The target is a bacterial SnoaL-like domain-containing protein. Its binding site combines helices, strands and loops, with many aromatic side chains and several charged ones. The binder is a nanobody, and numbering runs sequentially along each chain rather than by an antibody scheme.

Target sequence: MMTHYSDNTLKVAHQGFEFFTQGLATGEWQKFLDMLTEDFTFWFPMGEFHGLNVGKERAKEFFTYVSESFHTGIQISSLDRVTSNETTVVFEFRDEGLFLGKPYKNRVAVSFDVRGDKICSYREYFGSDGKSN

Starting nanobody: EVQLVESGGGLVQPGGSLRLSCAASGFSLRYQAMSWVRQAPGKGLEWVSYIEDLFGTINYADSVKGRFTISRDNSKNTLYLQMNSLRAEDTASYYCARISPDTGEPDVWGQGTLVTVSS

The two are predicted to dock like this:
Amino acid sequence: MMTHYSDNTLKVAHQGFEFFTQGLATGEWQKFLDMLTEDFTFWFPMGEFHGLNVGKERAKEFFTYVSESFHTGIQISSLDRVTSNETTVVFEFRDEGLFLGKPYKNRVAVSFDVRGDKICSYREYFGSDGKSN
Amino acid sequence: EVQLVESGGGLVQPGGSLRLSCAASGFSLRYQAMSWVRQAPGKGLEWVSYIEDLFGTINYADSVKGRFTISRDNSKNTLYLQMNSLRAEDTASYYCARISPDTGEPDVWGQGTLVTVSS
């Protein structure tokens, strides 16, 4: 079977990841938000945004909060792996920055679900090494 | 004008409980790291508790662990400190503080509320 959907999925997801990277670094999220569907959902593992979050306004709130907590931005220091199927792309990366003025480093996986030329779902996973509390 | 106003202090017997409130105005507590800090009469400042909501971090000084609980109600823009099993050594003025995202240090302080634990 020809998997033209997989080619589009990777293209859309990589464009989204590029804008996501820019948002993390700069706090300018509008390009990323413009790639999201109106029914966009995201899942985050802890804190105020723990669990399933619905809608672009909630997403804007979340990404703004991330940037405010990382005042000098978050740099992706390494993109370790990209894994995909017809609808989903998972980016495994390392990031670093200053969380509320203190050094932060982590290993993160972000999963994008793609529908058409937009991203309809976001799931974030990260571990703990006992240093980030 | 950015303000934090503490309330709920008072006189209480050892073993009793109090709930302190910290009402924020001029900014939203939502998305802010916050602390409680206390100062016993004639002593320096002692950090008590910390809360931030992005990763859900809550920390306590060893001297209050298991007895005090920090929380917030973002719809009321209010931070709380539930103090149980109070002891004479908990006698202090209690301050809430907003933690600067730039420095990790307090940048807004309340005026304090006095807690006296006495027989």

All structures and binding effects here are computed, and none has been tested by experiment. Each step mutates the nanobody's parent sequence, meaning the best design so far.

Problem: E52 in CDR2 rests against target F99 and L100. What does E52V do?

Solution: The variant ranks worse and is dropped. It has no reliable modeled pose, so glutamate may supply something that a short, branched side chain cannot.

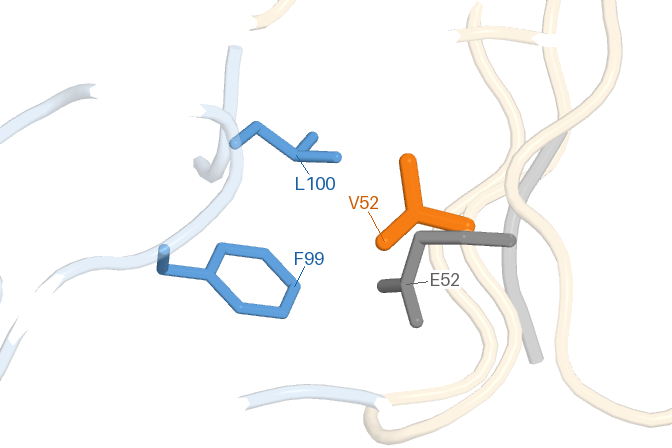
E52V beside target F99 and L100, with the old side chain gray, the new one orange and target residues blue. The close-ups each come from a single predicted structure, whose polar contacts are dashed; only those that persist from model to model count as bonds in the text.

Problem: P101 in CDR3 forms a backbone hydrogen bond with target G101. How does P101Y fare?

Solution: It outperforms the parent sequence in silico and replaces it. Tyrosine keeps that bond, adds a backbone bond to target L100, and lies against target S69, F99 and L100. The added surface, and a backbone NH that proline lacks, probably help.

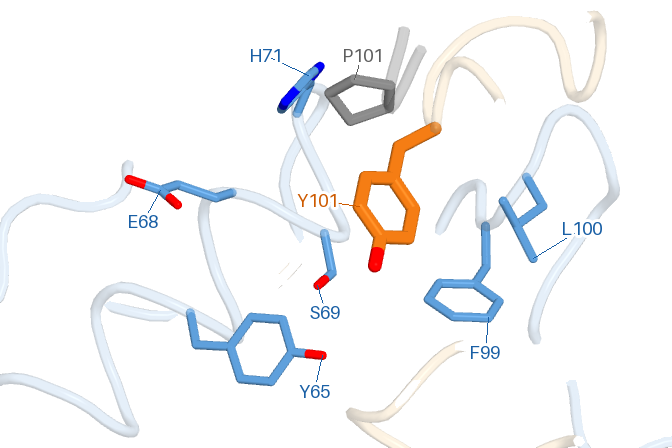
P101Y with target S69, F99 and L100.

Problem: F55 in CDR2 nestles among target M46, F70, F99 and F126. What follows from F55N?

Solution: This is a far poorer predicted binder and is discarded. No convincing pose emerges, plausibly because a small polar amide cannot replace a ring in such hydrophobic surroundings.

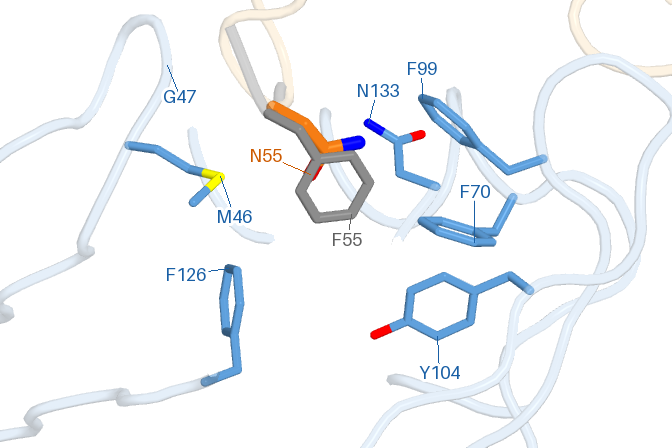
F55N overlaid on the parent's pose, with target M46, F70, F99 and F126.

Problem: S100 in CDR3 only grazes target L100. What happens with S100F?

Solution: It ranks far worse and is left behind. The ring finds no lasting target contact, and binder R30 loses its salt bridge to target E61, although small contacts appear elsewhere. The bulk may disturb the loop.

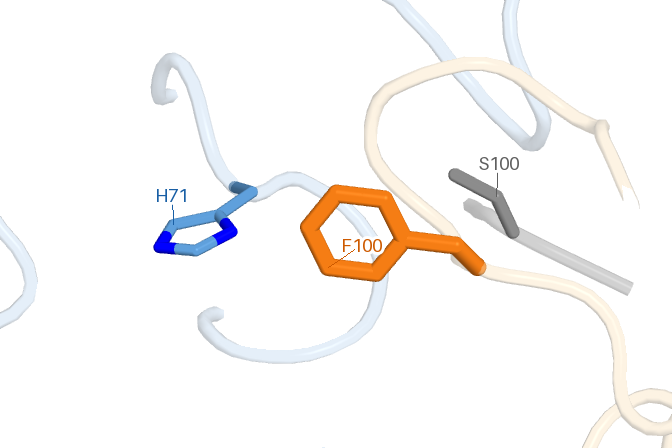
S100F with target H71.

Problem: Binder E52 now leans on target F99 alone. How does E52S compare?

Solution: Serine is predicted to bind far worse, so glutamate stays. The pose is again uncertain. As with valine, lost length or charge could be responsible.

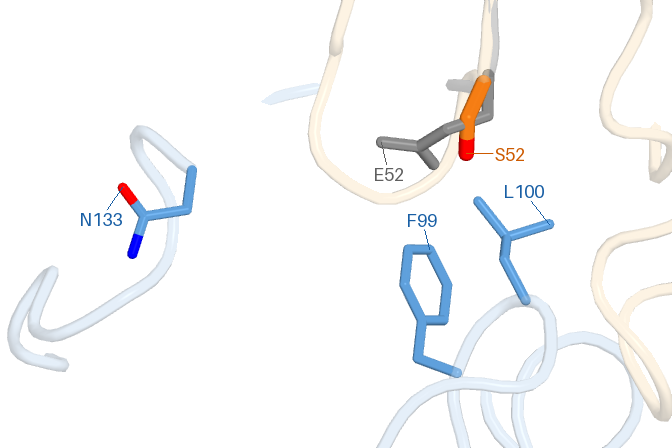
E52S with target F99, L100 and N133.

Problem: D53 in CDR2 bonds through its backbone to target E48, close to that residue's like charge, and also contacts target Y65. Binder Y101 covers target S69, F99 and L100, while binder D102 hydrogen-bonds to target H71. What do D53N, Y101Q and D102T do together?

Solution: The combination ranks better and becomes the parent sequence. N53 keeps its contacts without the charge repulsion, Q101 touches target L100, and T102 rests on target H71. Binder N74 gains a hydrogen bond to target E48 and binder G104 a backbone bond to target L100, while the R30 salt bridge to target E61 lapses. Relieving repulsion may help, but this step isolates no mutation.

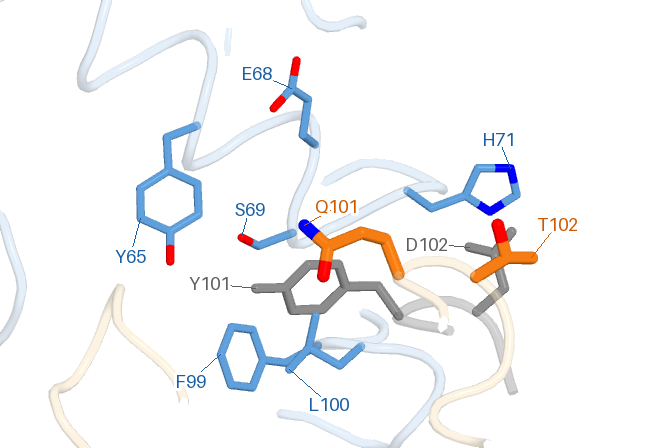
Y101Q and D102T with target S69, H71, F99 and L100.

Problem: L54 in CDR2 sits among target F44, Y65, V66 and F99, and binder Q101 touches target L100. What comes of L54F with Q101Y?

Solution: The pair underperforms badly in silico and is not kept. With no trustworthy pose, contacts cannot show whether one ring or their combination is responsible.

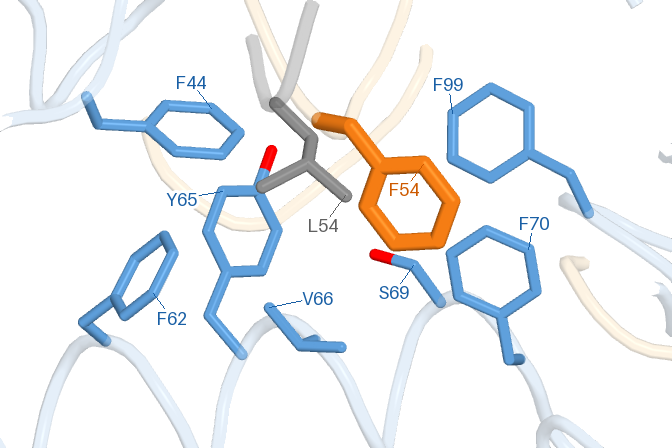
L54F overlaid on the parent's pose, with target F44, Y65, V66 and F99.

Problem: Binder L54 still occupies that pocket, with a backbone hydrogen bond to target Y65. How does L54H fare?

Solution: Histidine ranks far worse, and leucine remains. The model settles on no dependable pose. A polar ring is probably costly to bury among these largely nonpolar side chains.

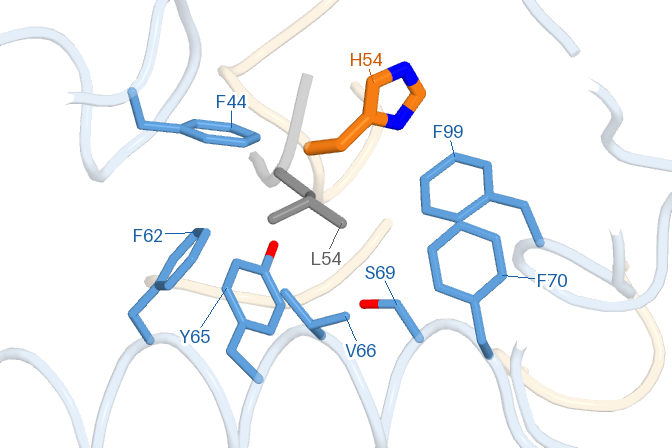
L54H overlaid on the parent's pose, with target F44, Y65, V66 and F70.

Problem: Y31 in CDR1 lies against target F49 and Y65. What does Y31L change?

Solution: It ranks about the same, so the parent sequence stands. Leucine keeps both contacts and reaches target E48. Binder R30 regains target E61, and binder Q101 hydrogen-bonds to target S69. The aromatic ring appears dispensable here.

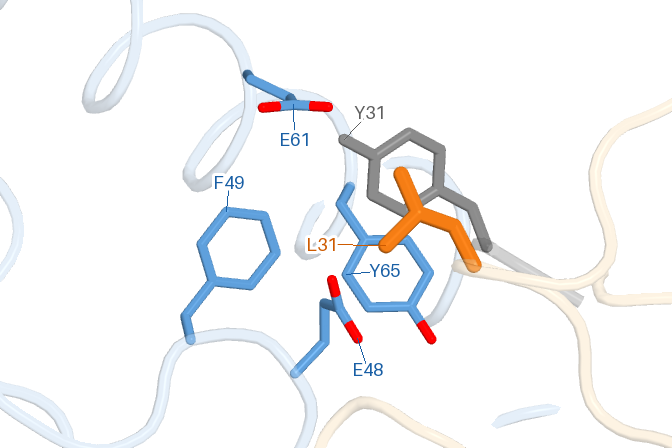
Y31L with target E48, F49, E61 and Y65.

Problem: Binder F55 contacts target F44, M46, F70, F99 and F126, and binder T102 touches target H71. What is the effect of F55L with T102I?

Solution: The variant is predicted to bind far worse and is set aside. It lacks a credible pose. Losing the ring at 55 would fit the asparagine result, but T102I may contribute.

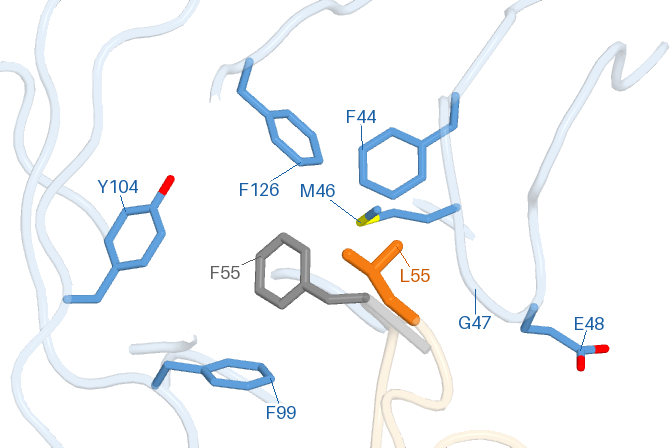
F55L overlaid on the parent's pose, with target F44, M46, F99 and F126.

Problem: Binder Y31 touches target F49 and Y65, and binder L54 touches target F44, Y65, V66 and F99. How do Y31L and L54F perform together?

Solution: They make a better predicted binder, and both carry forward. F54 keeps leucine's contacts and adds target F70. L31 trades target F49 for E48, and binder R30 again pairs with target E61. Since Y31L alone was neutral, fuller packing by F54 likely helps, at least alongside L31. Its earlier pairing with Q101Y shows that context matters.

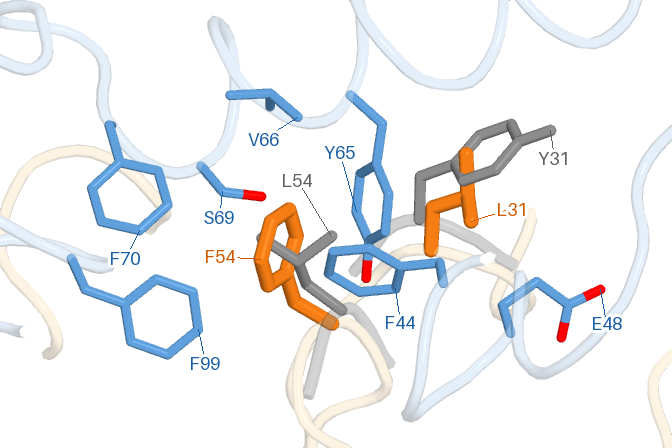
L54F and Y31L with target F44, E48, Y65, F70 and F99.

Problem: Q32 in CDR1 has no persistent contact with the target. What does Q32R do?

Solution: Arginine outperforms glutamine in silico and joins the parent sequence. It makes no lasting target contact either, but binder framework residue R72 gains a salt bridge to target E48. The benefit may be indirect, through loop shape or overall charge.

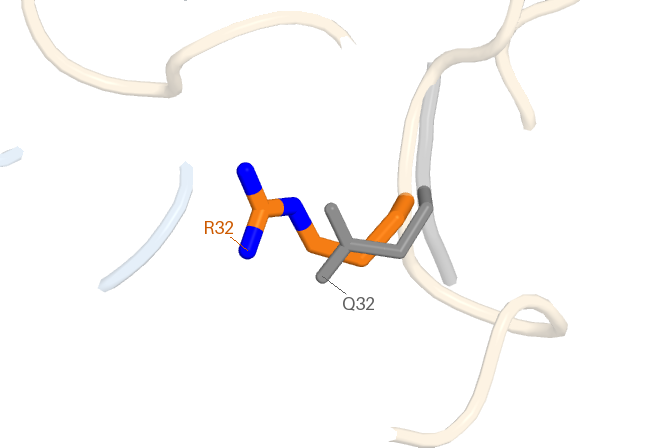
Q32R, with no target residue near enough to draw.

Problem: Binder L31 touches target E48 and Y65, A33 in CDR1 brushes target L100, and binder F54 fills the aromatic pocket. What follows from L31F, A33P and F54W?

Solution: The trio ranks far worse and is dropped. No reliable pose results. Tryptophan could overfill the pocket or proline could distort CDR1, but the effects cannot be separated.

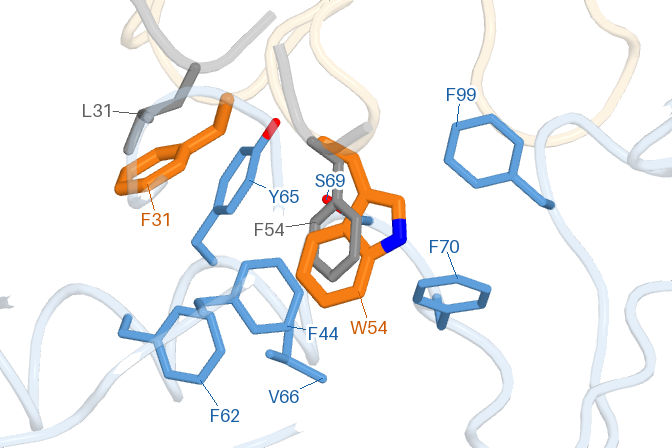
F54W and L31F with target F44, Y65, V66 and F70.

Problem: Binder E52 continues to rest on target F99. How does E52G fare?

Solution: Glycine is a far poorer predicted binder, with no well-defined pose, and is not adopted. Every replacement tried is shorter and uncharged, so glutamate may help position CDR2. Its modest target contact does not explain such sensitivity.

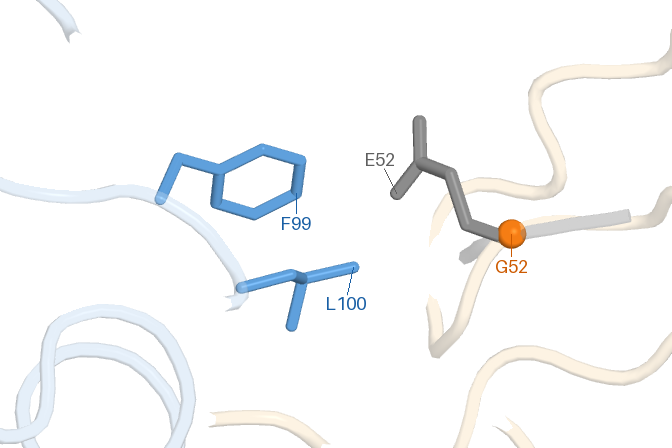
E52G overlaid on the parent's pose, with target F99 and L100.

Problem: Binder F54 contacts target F44, Y65, V66, F70 and F99, and its backbone bonds to Y65. What happens with F54P?

Solution: It underperforms by a wide margin in silico, so phenylalanine stays. The pose is uncertain. Proline removes both the aromatic ring and the backbone NH, probably costing packing and hydrogen bonding.

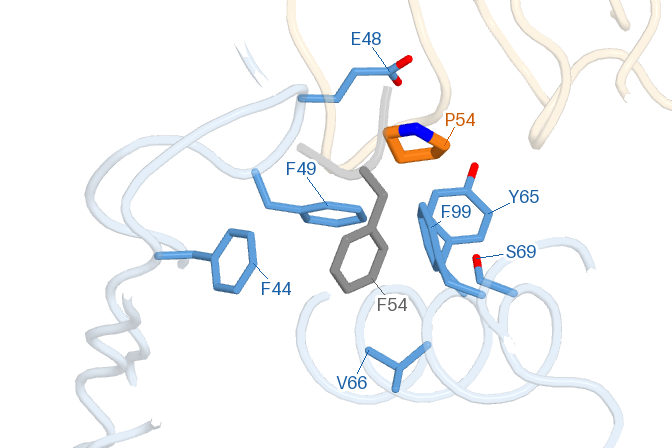
F54P with target F44, Y65, V66 and F99.

Problem: Binder L31 lies on target E48 and Y65, binder A33 skims target L100, and binder F54 sits in its pocket. What do L31R, A33H and F54Y bring?

Solution: Together they rank far worse and are discarded. R31 forms salt bridges with target E48 and E61, but binder R30 loses its bridge to E61 and binder R72 its bridge to E48. H33 meets target L100, while Y54 adds target S69 and loses the backbone bond to target Y65. The new contacts may merely displace better ones, though no single mutation can be blamed.

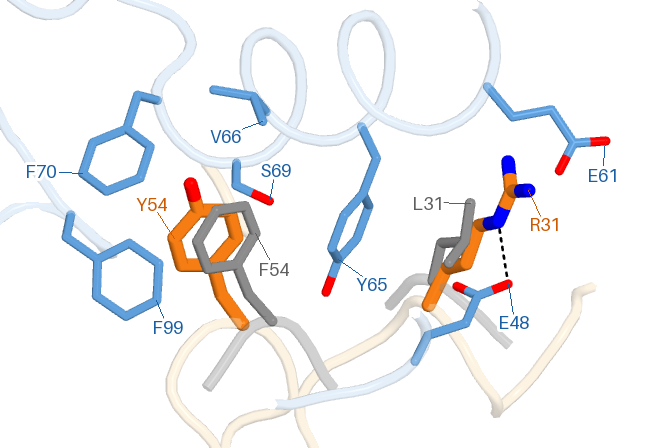
F54Y and L31R with target E48, E61, Y65 and S69.

Problem: G104 in CDR3 makes a backbone hydrogen bond with target L100. How does G104I compare?

Solution: It is predicted to bind far worse, and glycine is retained. Isoleucine touches target G101 and K102, but the backbone bond disappears, as do the contacts of binder L31 and R72 with target E48 and of binder F55 with target Y104. A branched side chain probably prevents the loop's close approach.

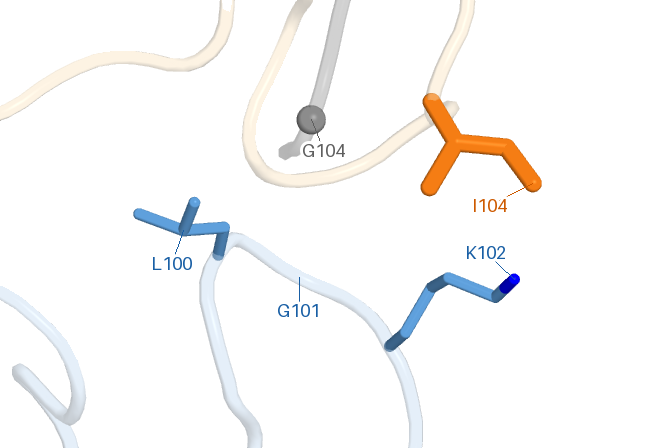
G104I with target L100, G101 and K102.

Problem: Binder F54 holds its pocket, binder F55 contacts target F70, F99, Y104 and F126, and T103 in CDR3 lightly touches target L100, G101 and K102. What comes of F54P, F55W and T103M?

Solution: This variant ranks far worse, lacks a dependable pose and is not kept. F54P alone was already very damaging in silico, so little can be inferred about the other mutations.

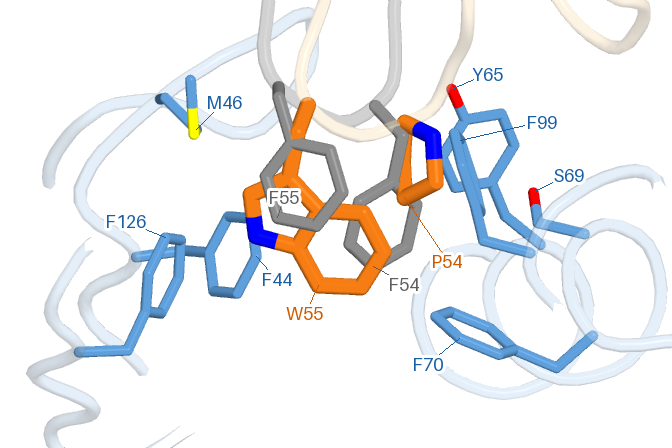
F54P and F55W with target F44, Y65, F70, F99 and F126.

The best design is the one completed by Q32R. It carries Y31L, Q32R, D53N, L54F, P101Q and D102T, ranks far better than the start, and has a confidently predicted interface.

Final nanobody: EVQLVESGGGLVQPGGSLRLSCAASGFSLRLRAMSWVRQAPGKGLEWVSYIENFFGTINYADSVKGRFTISRDNSKNTLYLQMNSLRAEDTASYYCARISQTTGEPDVWGQGTLVTVSS

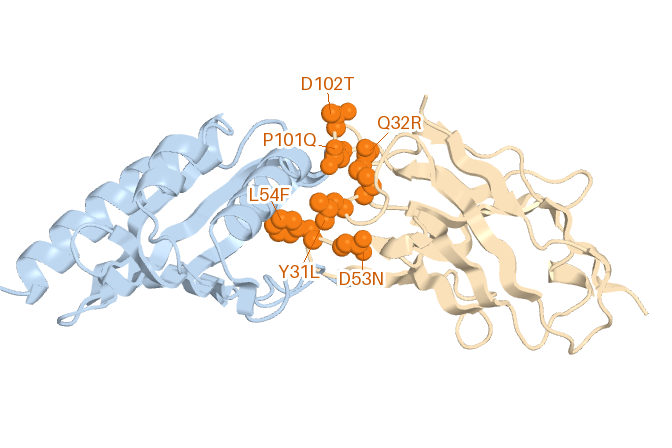
The final complex, with the target pale blue, the binder pale orange and side chains that differ from the start as orange spheres.

The predictions favor a hydrophobic core supplied by CDR2. Binder F54 fits among target F44, Y65, V66, F70 and F99, and binder F55 against target F70, F99, Y104 and F126. Beside them, binder 52 does best as glutamate. Around the acidic target E48 and E61, the preferred design places binder R30 and R72, a neutral N53 and leucine at 31, with R32 apparently helping indirectly. In CDR3, Q101 meets target E68 and L100, T102 meets target H71, and G104 bonds to the backbone of target L100.

The predictions disfavor histidine or proline at binder 54, losing the ring at 55, short neutral residues at 52, and bulk at 100 or 104. Added contacts are not enough on their own, since several variants gain them and still rank far worse.